The target is a DUF1492 domain-containing protein from Lachnoanaerobaculum.

Target sequence: MNSAKAELMEVRRLCLKIYQLTREKEALLGITKKTSSNERVQTSAGNGGIEAVVVERERIQKNIDKTVSLYMNKRQQIIDRIHRTDKEAYIQVLYKRYIEGKKYEEMKREMHYEVSYLKKLHGKALNAYTNVMDKE

Starting nanobody binder, numbered sequentially along the chain: EVQLVESGGGLVQPGGSLRLSCTASGMTFLILPIGWYRQAPGNQRELAATILFDGQKPYADSVKGRFTISRDKNTVYLQMNSLKPEDTAVYYCHLLLITSSGSSRSYWGQGTQVTVSS

The two are predicted to dock like this:
């Protein structure tokens, strides 16, 4: 994998991590409500376990906030580098692809290019991005 | 202030369809995920479907192939087909917002009831 492409894909990894942590945090709330409504003695949280659920949700929230900070820093770095490729066509292809998450068919409709041309343009844009990375 | 307005819930027979919508307003900051959670009485609140800020659309295994999430500007839709009694729940629109200070906040809609019953 091109090192520029690997960097650009890191944003996706951070997005998925934020999403998974959010799911884990919200699942803890459902456990407390389920055991309260059906049978109090079956919950791992028990009667005194509400405080443990609150503590664990807060621990997960701290991890979410840390991951969001990493995402925002990486996203801004990538956006700055995309703009330094300094050619409008490169900026548009990379931004739509990696910041907006658009697939080639969506880009075809918006940019009015055939997919085969977009793939060639994308390759040239990645080379320009790599040059920006190397000069930093 | 961020506001979420949900609509589209109701009572439907098994095998039926519903389309939920959620319109977000008052936002000046970057939204990360926006989507739908659901919660039946006595159960965990679980993700049904979401759209991530990179366009990925995770679905719960229990709804894959039956539910479709989509977005048009500030409105997110959940098309629910082939509904089953186990889909009965309150459905909540959810978004995660990054503030200008770099912190994150969750916003929830009021919830809309979906009841699948003969």
């Amino acid at each position: 994998m091109n090192s520029a492409k690997a960097e650009l894909m890191e944003v996706r990894r951070l997005c998925l991590k934020i999403y998974q942590l959010t799911r884990e945090k919200e699942a803890l709330l459902g456990i407390t409500k389920k055991t309260s409504s059906n049978e109090r003695v079956q919950t791992s949280a028990g009667n005194g376990g509400i405080e443990a659920v609150v503590v664990e949700r807060e621990r997960i929230q701290k991890n979410i906030d840390k991951t969001v900070s990493l995402y925002m820093n990486k996203r801004q770095q990538i956006i700055d580098r995309i703009h330094r490729t300094d050619k409008e066509a490169y900026i548009q292809v990379l931004y739509k692809r990696y910041i907006e998450g658009k697939k080639y068919e969506e880009m075809k409709r918006e940019m009015h290019y055939e997919v085969s041309y977009l793939k060639k343009l994308h390759g040239k844009a990645l080379n320009a991005y790599t040059n920006v990375m190397d000069k930093e | 202030e961020v506001q979420l307005v949900e609509s589209g819930g109701g009572l439907v027979q098994p095998g039926g369809s519903l389309r939920l919508s959620c319109t977000a307003s008052g936002m000046t900051f970057l939204i990360l995920p926006i989507g739908w959670y659901r919660q039946a009485p006595g159960n965990q609140r679980e993700l049904a479907a979401t759209i991530l800020f990179d366009g990925q659309k995770p679905y719960a295994d229990s709804v894959k192939g039956r539910f479709t999430i989509s977005r048009d500007k500030n409105t997110v839709y959940l098309q629910m087909n082939s509904l089953k009694p186990e889909d009965t729940a309150v459905y909540y629109c959810h978004l995660l917002l990054i503030t200008s200070s770099g912190s994150s906040r969750s916003y929830w809609g009021q919830g809309t009831q979906v009841t699948v019953s003969s």

Every structure and binding outcome described here is a computational prediction, not a measurement.

What does Asp54Asn do in the binder's CDR2? Predicted binding is unchanged, and the starting design remains the running best. Asp54 forms a salt bridge with target Arg12, whereas neutral Asn54 lies against target Cys15 and makes a backbone hydrogen bond with Gly101. The salt bridge seems dispensable, or else the new contacts offset its loss.

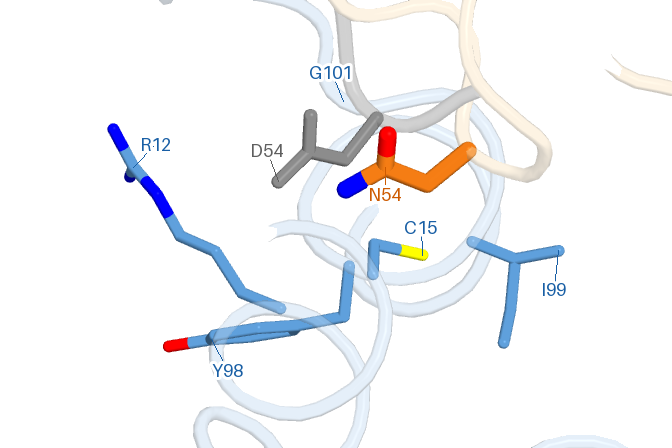
Asp54Asn near target Arg12, Cys15 and Gly101, with the old side chain gray, the new one orange and target residues blue. Each close-up shows one of several predicted models, with close polar atoms joined by dashes; the text goes by what most predictions agree on, which may be fewer bonds.

What happens with Ile34Met/Asp54Asn? The calculation disfavors this mutant, and it is dropped. Ile34, in CDR1, has no consistent contact with the target, yet the mutant cannot be placed reliably. Since Asp54Asn alone is neutral, suspicion falls on Met34, which may disturb the nanobody's own packing, though it is not tested by itself.

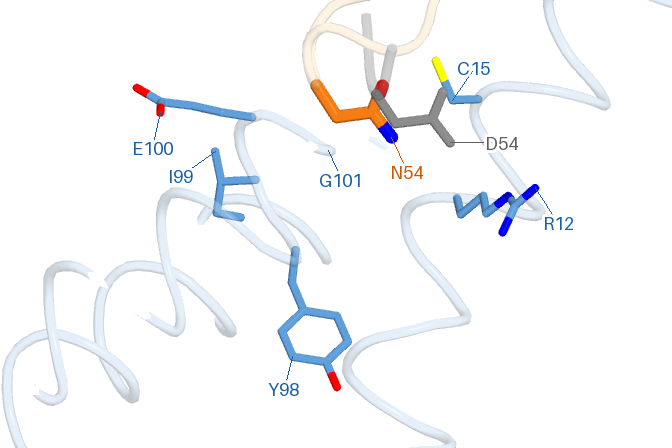
Asp54Asn with target Arg12, Cys15 and Tyr98 through Gly101.

How does the CDR2 pair Thr50Lys/Phe53Ile fare? There is no predicted gain or loss, so the running best stands. Thr50 rests on target Tyr19, while the long, charged Lys50 finds no stable partner. Phe53 touches target Cys15 and Tyr71, but Ile53 meets Val68 and Met72. The binder adopts a different pose, so the tie says little about either side chain in the original one.

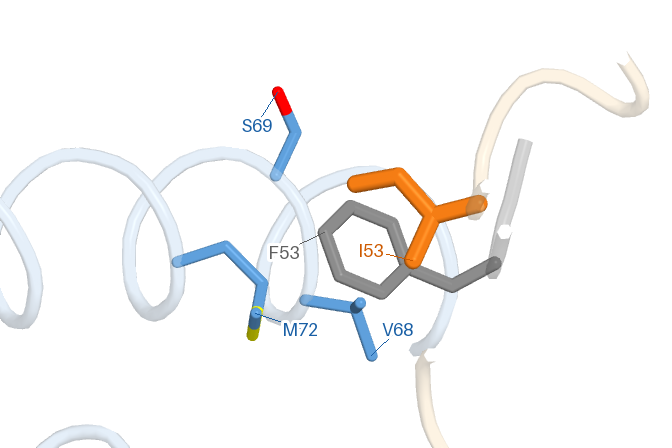
Phe53Ile near target Val68, Ser69 and Met72, with the old binder laid onto the new pose.

What is the effect of Leu32Lys/Phe53Tyr? Predicted binding stays level, and neither mutation is kept. In CDR1, Lys32 gives up the leucine's contacts with target Val68 and Tyr71, a surface that offers little to a charge. Tyr53 preserves both the aromatic ring and its contacts with target Cys15 and Tyr71. Added contacts, including a hydrogen bond from binder Gln56 to the backbone of target Arg12, may compensate.

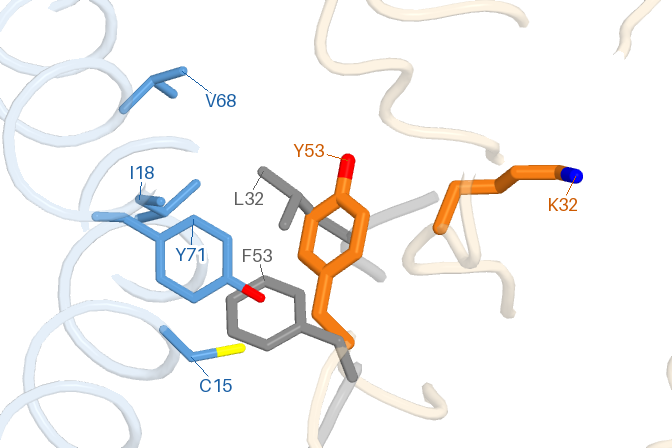
Leu32Lys/Phe53Tyr with target Cys15, Ile18, Val68 and Tyr71.

What about Leu32Tyr/Gln56Glu? The calculation shows no preference, and the starting design stays. Tyr32 loses the leucine's hold on target Val68 and Tyr71. In CDR2, Gln56 lies against target Arg12 and Leu16, while negatively charged Glu56 forms salt bridges with Arg12 and Lys103. A loss and a gain could be cancelling, but the pair cannot establish that.

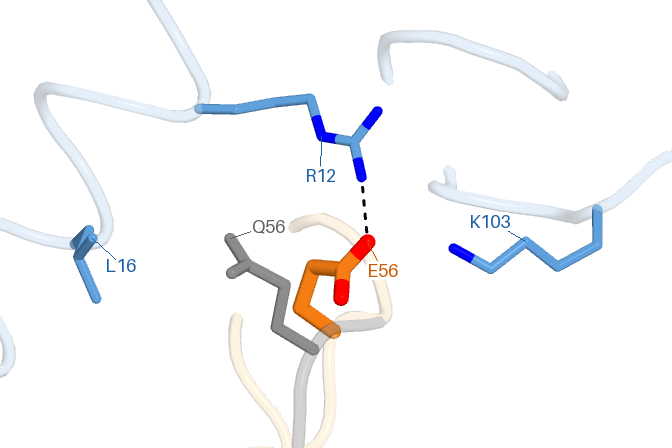
Gln56Glu with target Arg12, Leu16 and Lys103.

How does Leu32Trp/Gln56Val compare? It is a predicted loss and is discarded. No dependable pose emerges to replace the one in which Leu32 meets target Val68 and Tyr71 and Gln56 meets target Arg12 and Leu16. Tryptophan may be too bulky, or valine too short and nonpolar, but there are no contacts from which to decide.

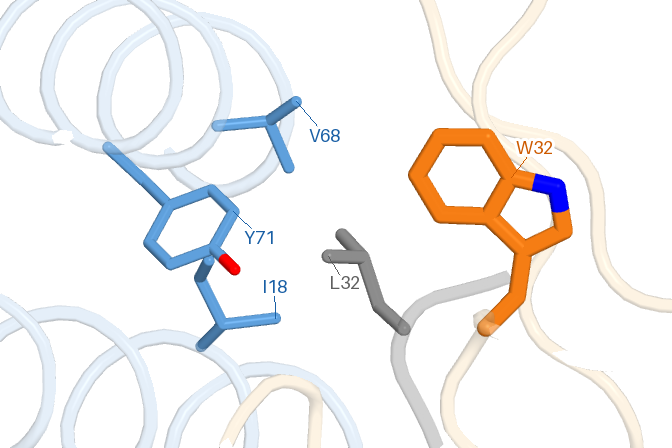
Leu32Trp with target Ile18, Val68 and Tyr71.

What follows from Leu30Ile/Pro33Phe in CDR1? Predicted binding is improved, and this mutant becomes the running best. Leu30 only grazes target Tyr71, Met72 and Arg75, whereas Ile30 settles against Met72 and Arg75. Pro33 has no lasting contact, but the Phe33 ring reaches target Tyr19 and Thr22. Binder Leu32 also picks up target Ile18. Fuller nonpolar coverage of the helices probably explains the gain, though the credit cannot be divided between the mutations.

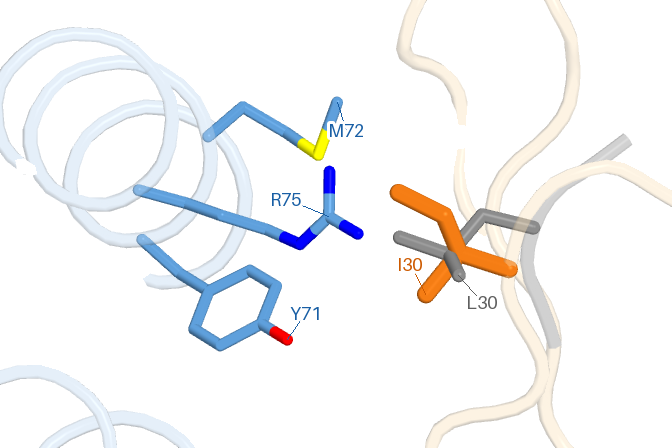
Leu30Ile with target Tyr71, Met72 and Arg75.

On this background, what does Leu32Asp/Phe53Ile do? Predicted binding is about the same, and the mutant is set aside. Asp32 abandons the leucine's contacts with target Ile18 and Tyr71. Phe53 here touches target Val11, Cys15 and Ile99, while Ile53 touches Cys15 and Tyr71. Ile53 thus takes over a partner of Leu32, which may soften the cost of introducing a charge.

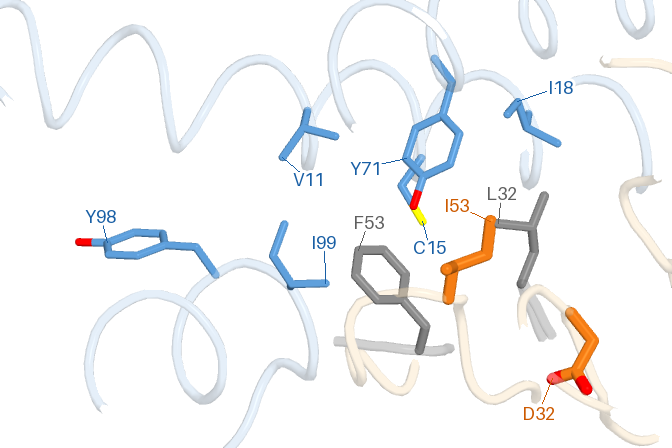
Leu32Asp/Phe53Ile with target Val11, Cys15, Ile18, Tyr71, Tyr98 and Ile99.

How does the binder respond to Asp54Leu? Predicted binding is unchanged, so Asp54 stays. The aspartate now simply rests against target Arg12, and leucine extends that contact to Val11 and Gly101. However, neighboring binder Phe53 loses target Val11, Cys15 and Ile99. The extra hydrophobic side chain appears to redistribute packing more than add to it.

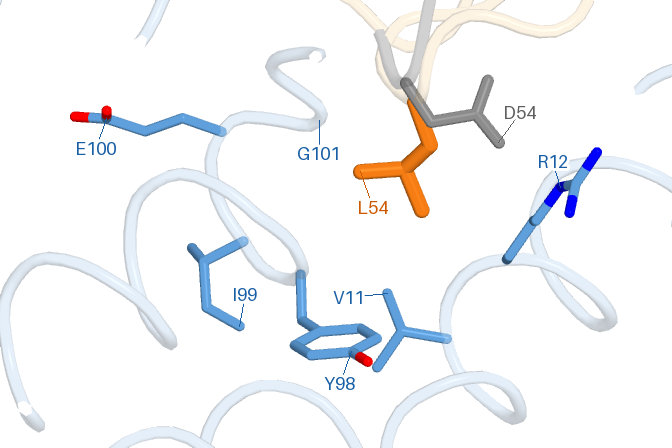
Asp54Leu with target Val11, Arg12 and Tyr98 through Gly101.

What does Leu52Pro do in CDR2? The calculation favors it, making it the running best. Leu52 covers target Cys15, Leu16 and Tyr19, while Pro52 touches Gly101 in a shifted pose. Binder Phe33 moves onto target Cys15 and Leu16, and framework Tyr37 hydrogen-bonds to target Tyr19. Proline restricts the backbone, so the benefit may come from reseating the binder, with other residues covering what leucine leaves.

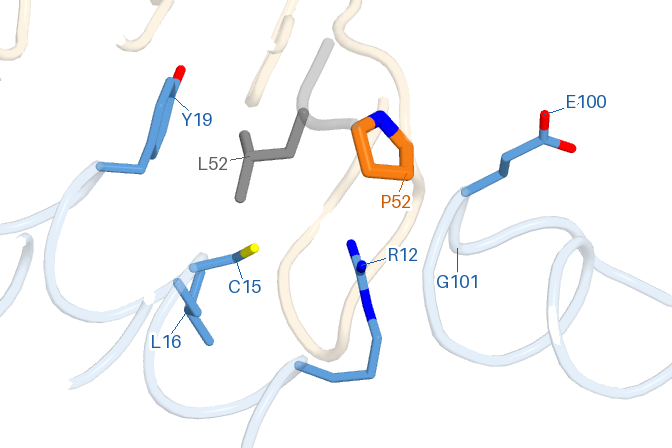
Leu52Pro with target Arg12, Cys15, Leu16, Tyr19, Glu100 and Gly101.

What comes of Pro52Leu/Leu96Phe? This is a predicted gain, and both mutations are carried forward. The pose shifts again, and Leu52 returns to target Cys15, Leu16 and Tyr19. In CDR3, Leu96 touches target Ile18 and Tyr19, whereas the larger Phe96 spans Ile18, Ile64 and Val68, linking hydrophobic residues from two helical stretches. This mutant differs from the earlier Leu30Ile/Pro33Phe design only by Phe96, so its advantage over that design belongs to the phenylalanine.

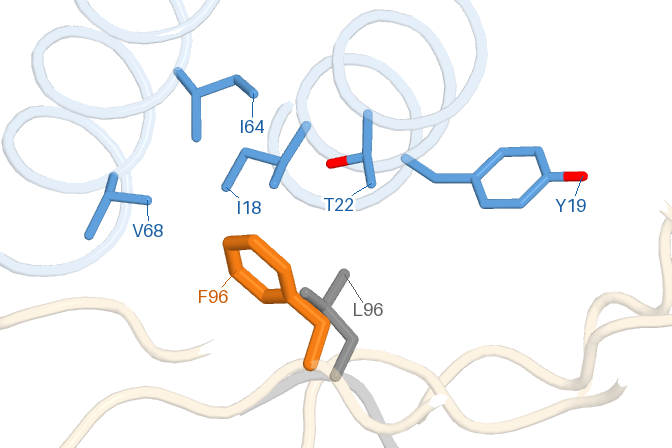
Leu96Phe with target Ile18, Tyr19, Thr22, Ile64 and Val68.

How does Phe33Leu/Ile98Arg perform? The predicted loss is large, and the running best is retained. Leu33 keeps target Tyr19 and Thr22 but loses the ring's contact with Ile18. In CDR3, Ile98 lies against target Val68, Tyr71 and Met72, of which Arg98 keeps only Val68. The pose shifts, and binder Leu32 loses its partners too. Shrinking one hydrophobic side chain while replacing another with a charge plausibly loosens the whole patch, though their separate costs are unknown.

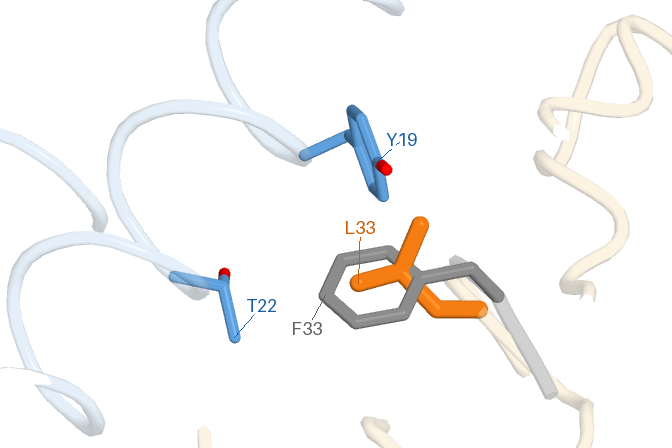
Phe33Leu with target Tyr19 and Thr22, with the old binder laid onto the new pose.

What does Leu32Tyr do on its own? Predicted binding is reduced, so Leu32 stays. Leucine now sits among target Cys15, Ile18 and Tyr71, where the larger, more polar tyrosine makes no sustained contact. Binder Phe53 also loses target Val11, Arg12 and Gly101. The earlier neutral result with Tyr32 may reflect help from Glu56, or a smaller role for position 32 in the starting design.

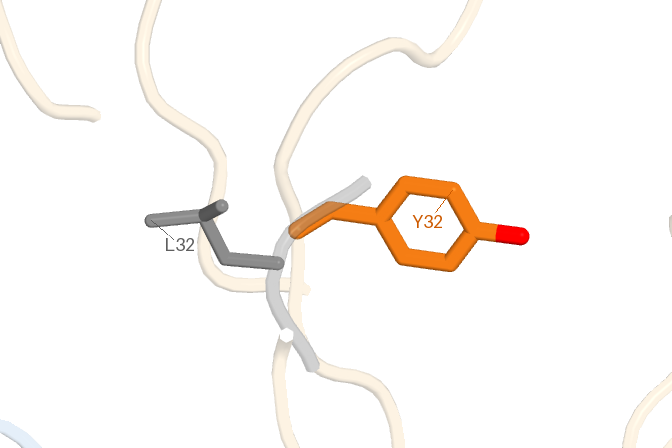
Leu32Tyr, with the old binder laid onto the new pose and no target residue close enough to be drawn.

What is the result of Leu52Trp/Phe53Leu? The calculation strongly disfavors it, and it is not kept. The binder takes a different pose. Trp52 meets target Met72 in place of Cys15, Leu16 and Tyr19. Leu53 meets target Ile64, leaving the site that Phe53 occupies from Val11, Arg12 and Cys15 to Glu100 and Gly101. Tryptophan may not fit the leucine's space, but either mutation could contribute.

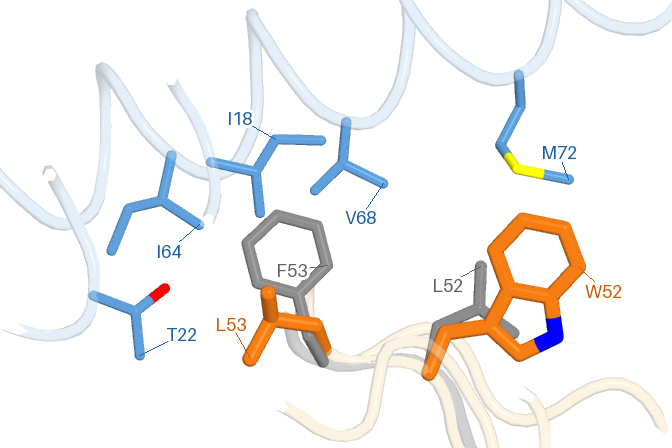
Leu52Trp/Phe53Leu with target Ile18, Thr22, Ile64, Val68 and Met72, with the old binder laid onto the new pose.

What happens with Pro58Phe in CDR2? Predicted binding is improved, and the mutant takes over as the running best. Pro58 touches only target Tyr19, while Phe58 reaches both Tyr19 and Leu16. Binder Thr50 also gains a hydrogen bond to that tyrosine. The broad ring probably buries more of this nonpolar helix face than proline can.

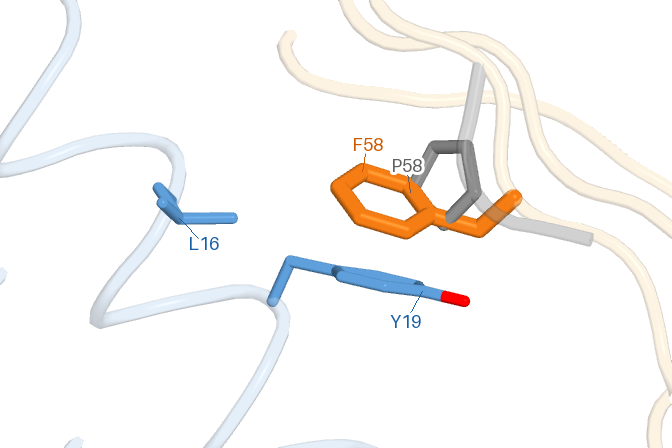
Pro58Phe with target Leu16 and Tyr19.

Where does Leu32Val/Thr50Asp leave the design? Predicted binding is unchanged, and neither mutation is adopted. The shorter Val32 keeps target Cys15 but no longer reaches Ile18 or Tyr71. Asp50, like threonine, both touches and hydrogen-bonds to target Tyr19. Retaining a nonpolar side chain and a hydrogen-bond partner may suffice, despite thinner packing nearby.

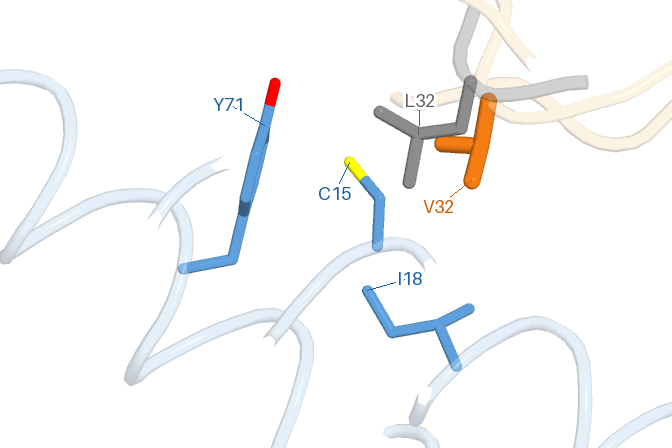
Leu32Val with target Cys15, Ile18 and Tyr71.

The best design overall carries Leu30Ile/Pro33Phe/Pro58Phe/Leu96Phe. Its interface is modelled with confidence, and its predicted binding is greatly improved over the start.

Final sequence: EVQLVESGGGLVQPGGSLRLSCTASGMTFIILFIGWYRQAPGNQRELAATILFDGQKFYADSVKGRFTISRDKNTVYLQMNSLKPEDTAVYYCHLFLITSSGSSRSYWGQGTQVTVSS

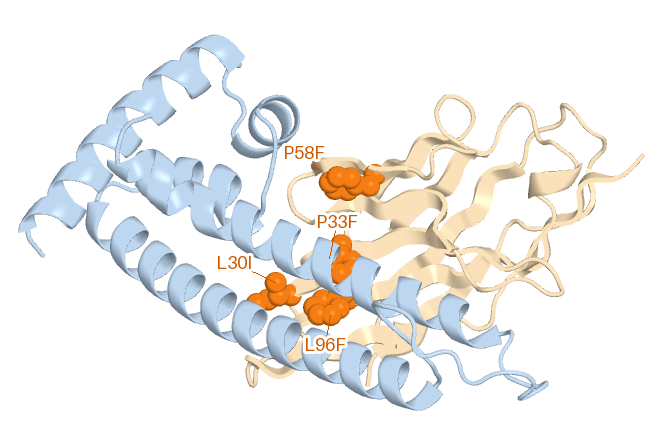
The final complex, with the target pale blue, the binder pale orange and side chains that differ from the start as orange spheres.

For this target, the predictions favor broad hydrophobic coverage of the helical surface around Cys15, Leu16, Ile18, Tyr19, Val68, Tyr71 and Met72. Phenylalanine suits binder positions 58 and 96, and the favored CDR1 pairs Phe33 with Ile30. Aliphatic side chains at binder positions 32, 52 and 98 fill out the patch, although Pro52 is favored in a shifted pose with Leu96. Binder Phe53 reaches toward target Gly101, and a small polar residue at binder position 50 can hydrogen-bond to target Tyr19. Binder position 54 tolerates varied chemistry, and salt bridges to target Arg12 bring no clear predicted benefit.

The predictions argue against large aromatics at binder position 32 once the surrounding patch is filled, and cast doubt on Met34. Above all, they disfavor Phe33Leu/Ile98Arg and Leu52Trp/Phe53Leu, pairs that each pull the binder away from its hydrophobic contacts.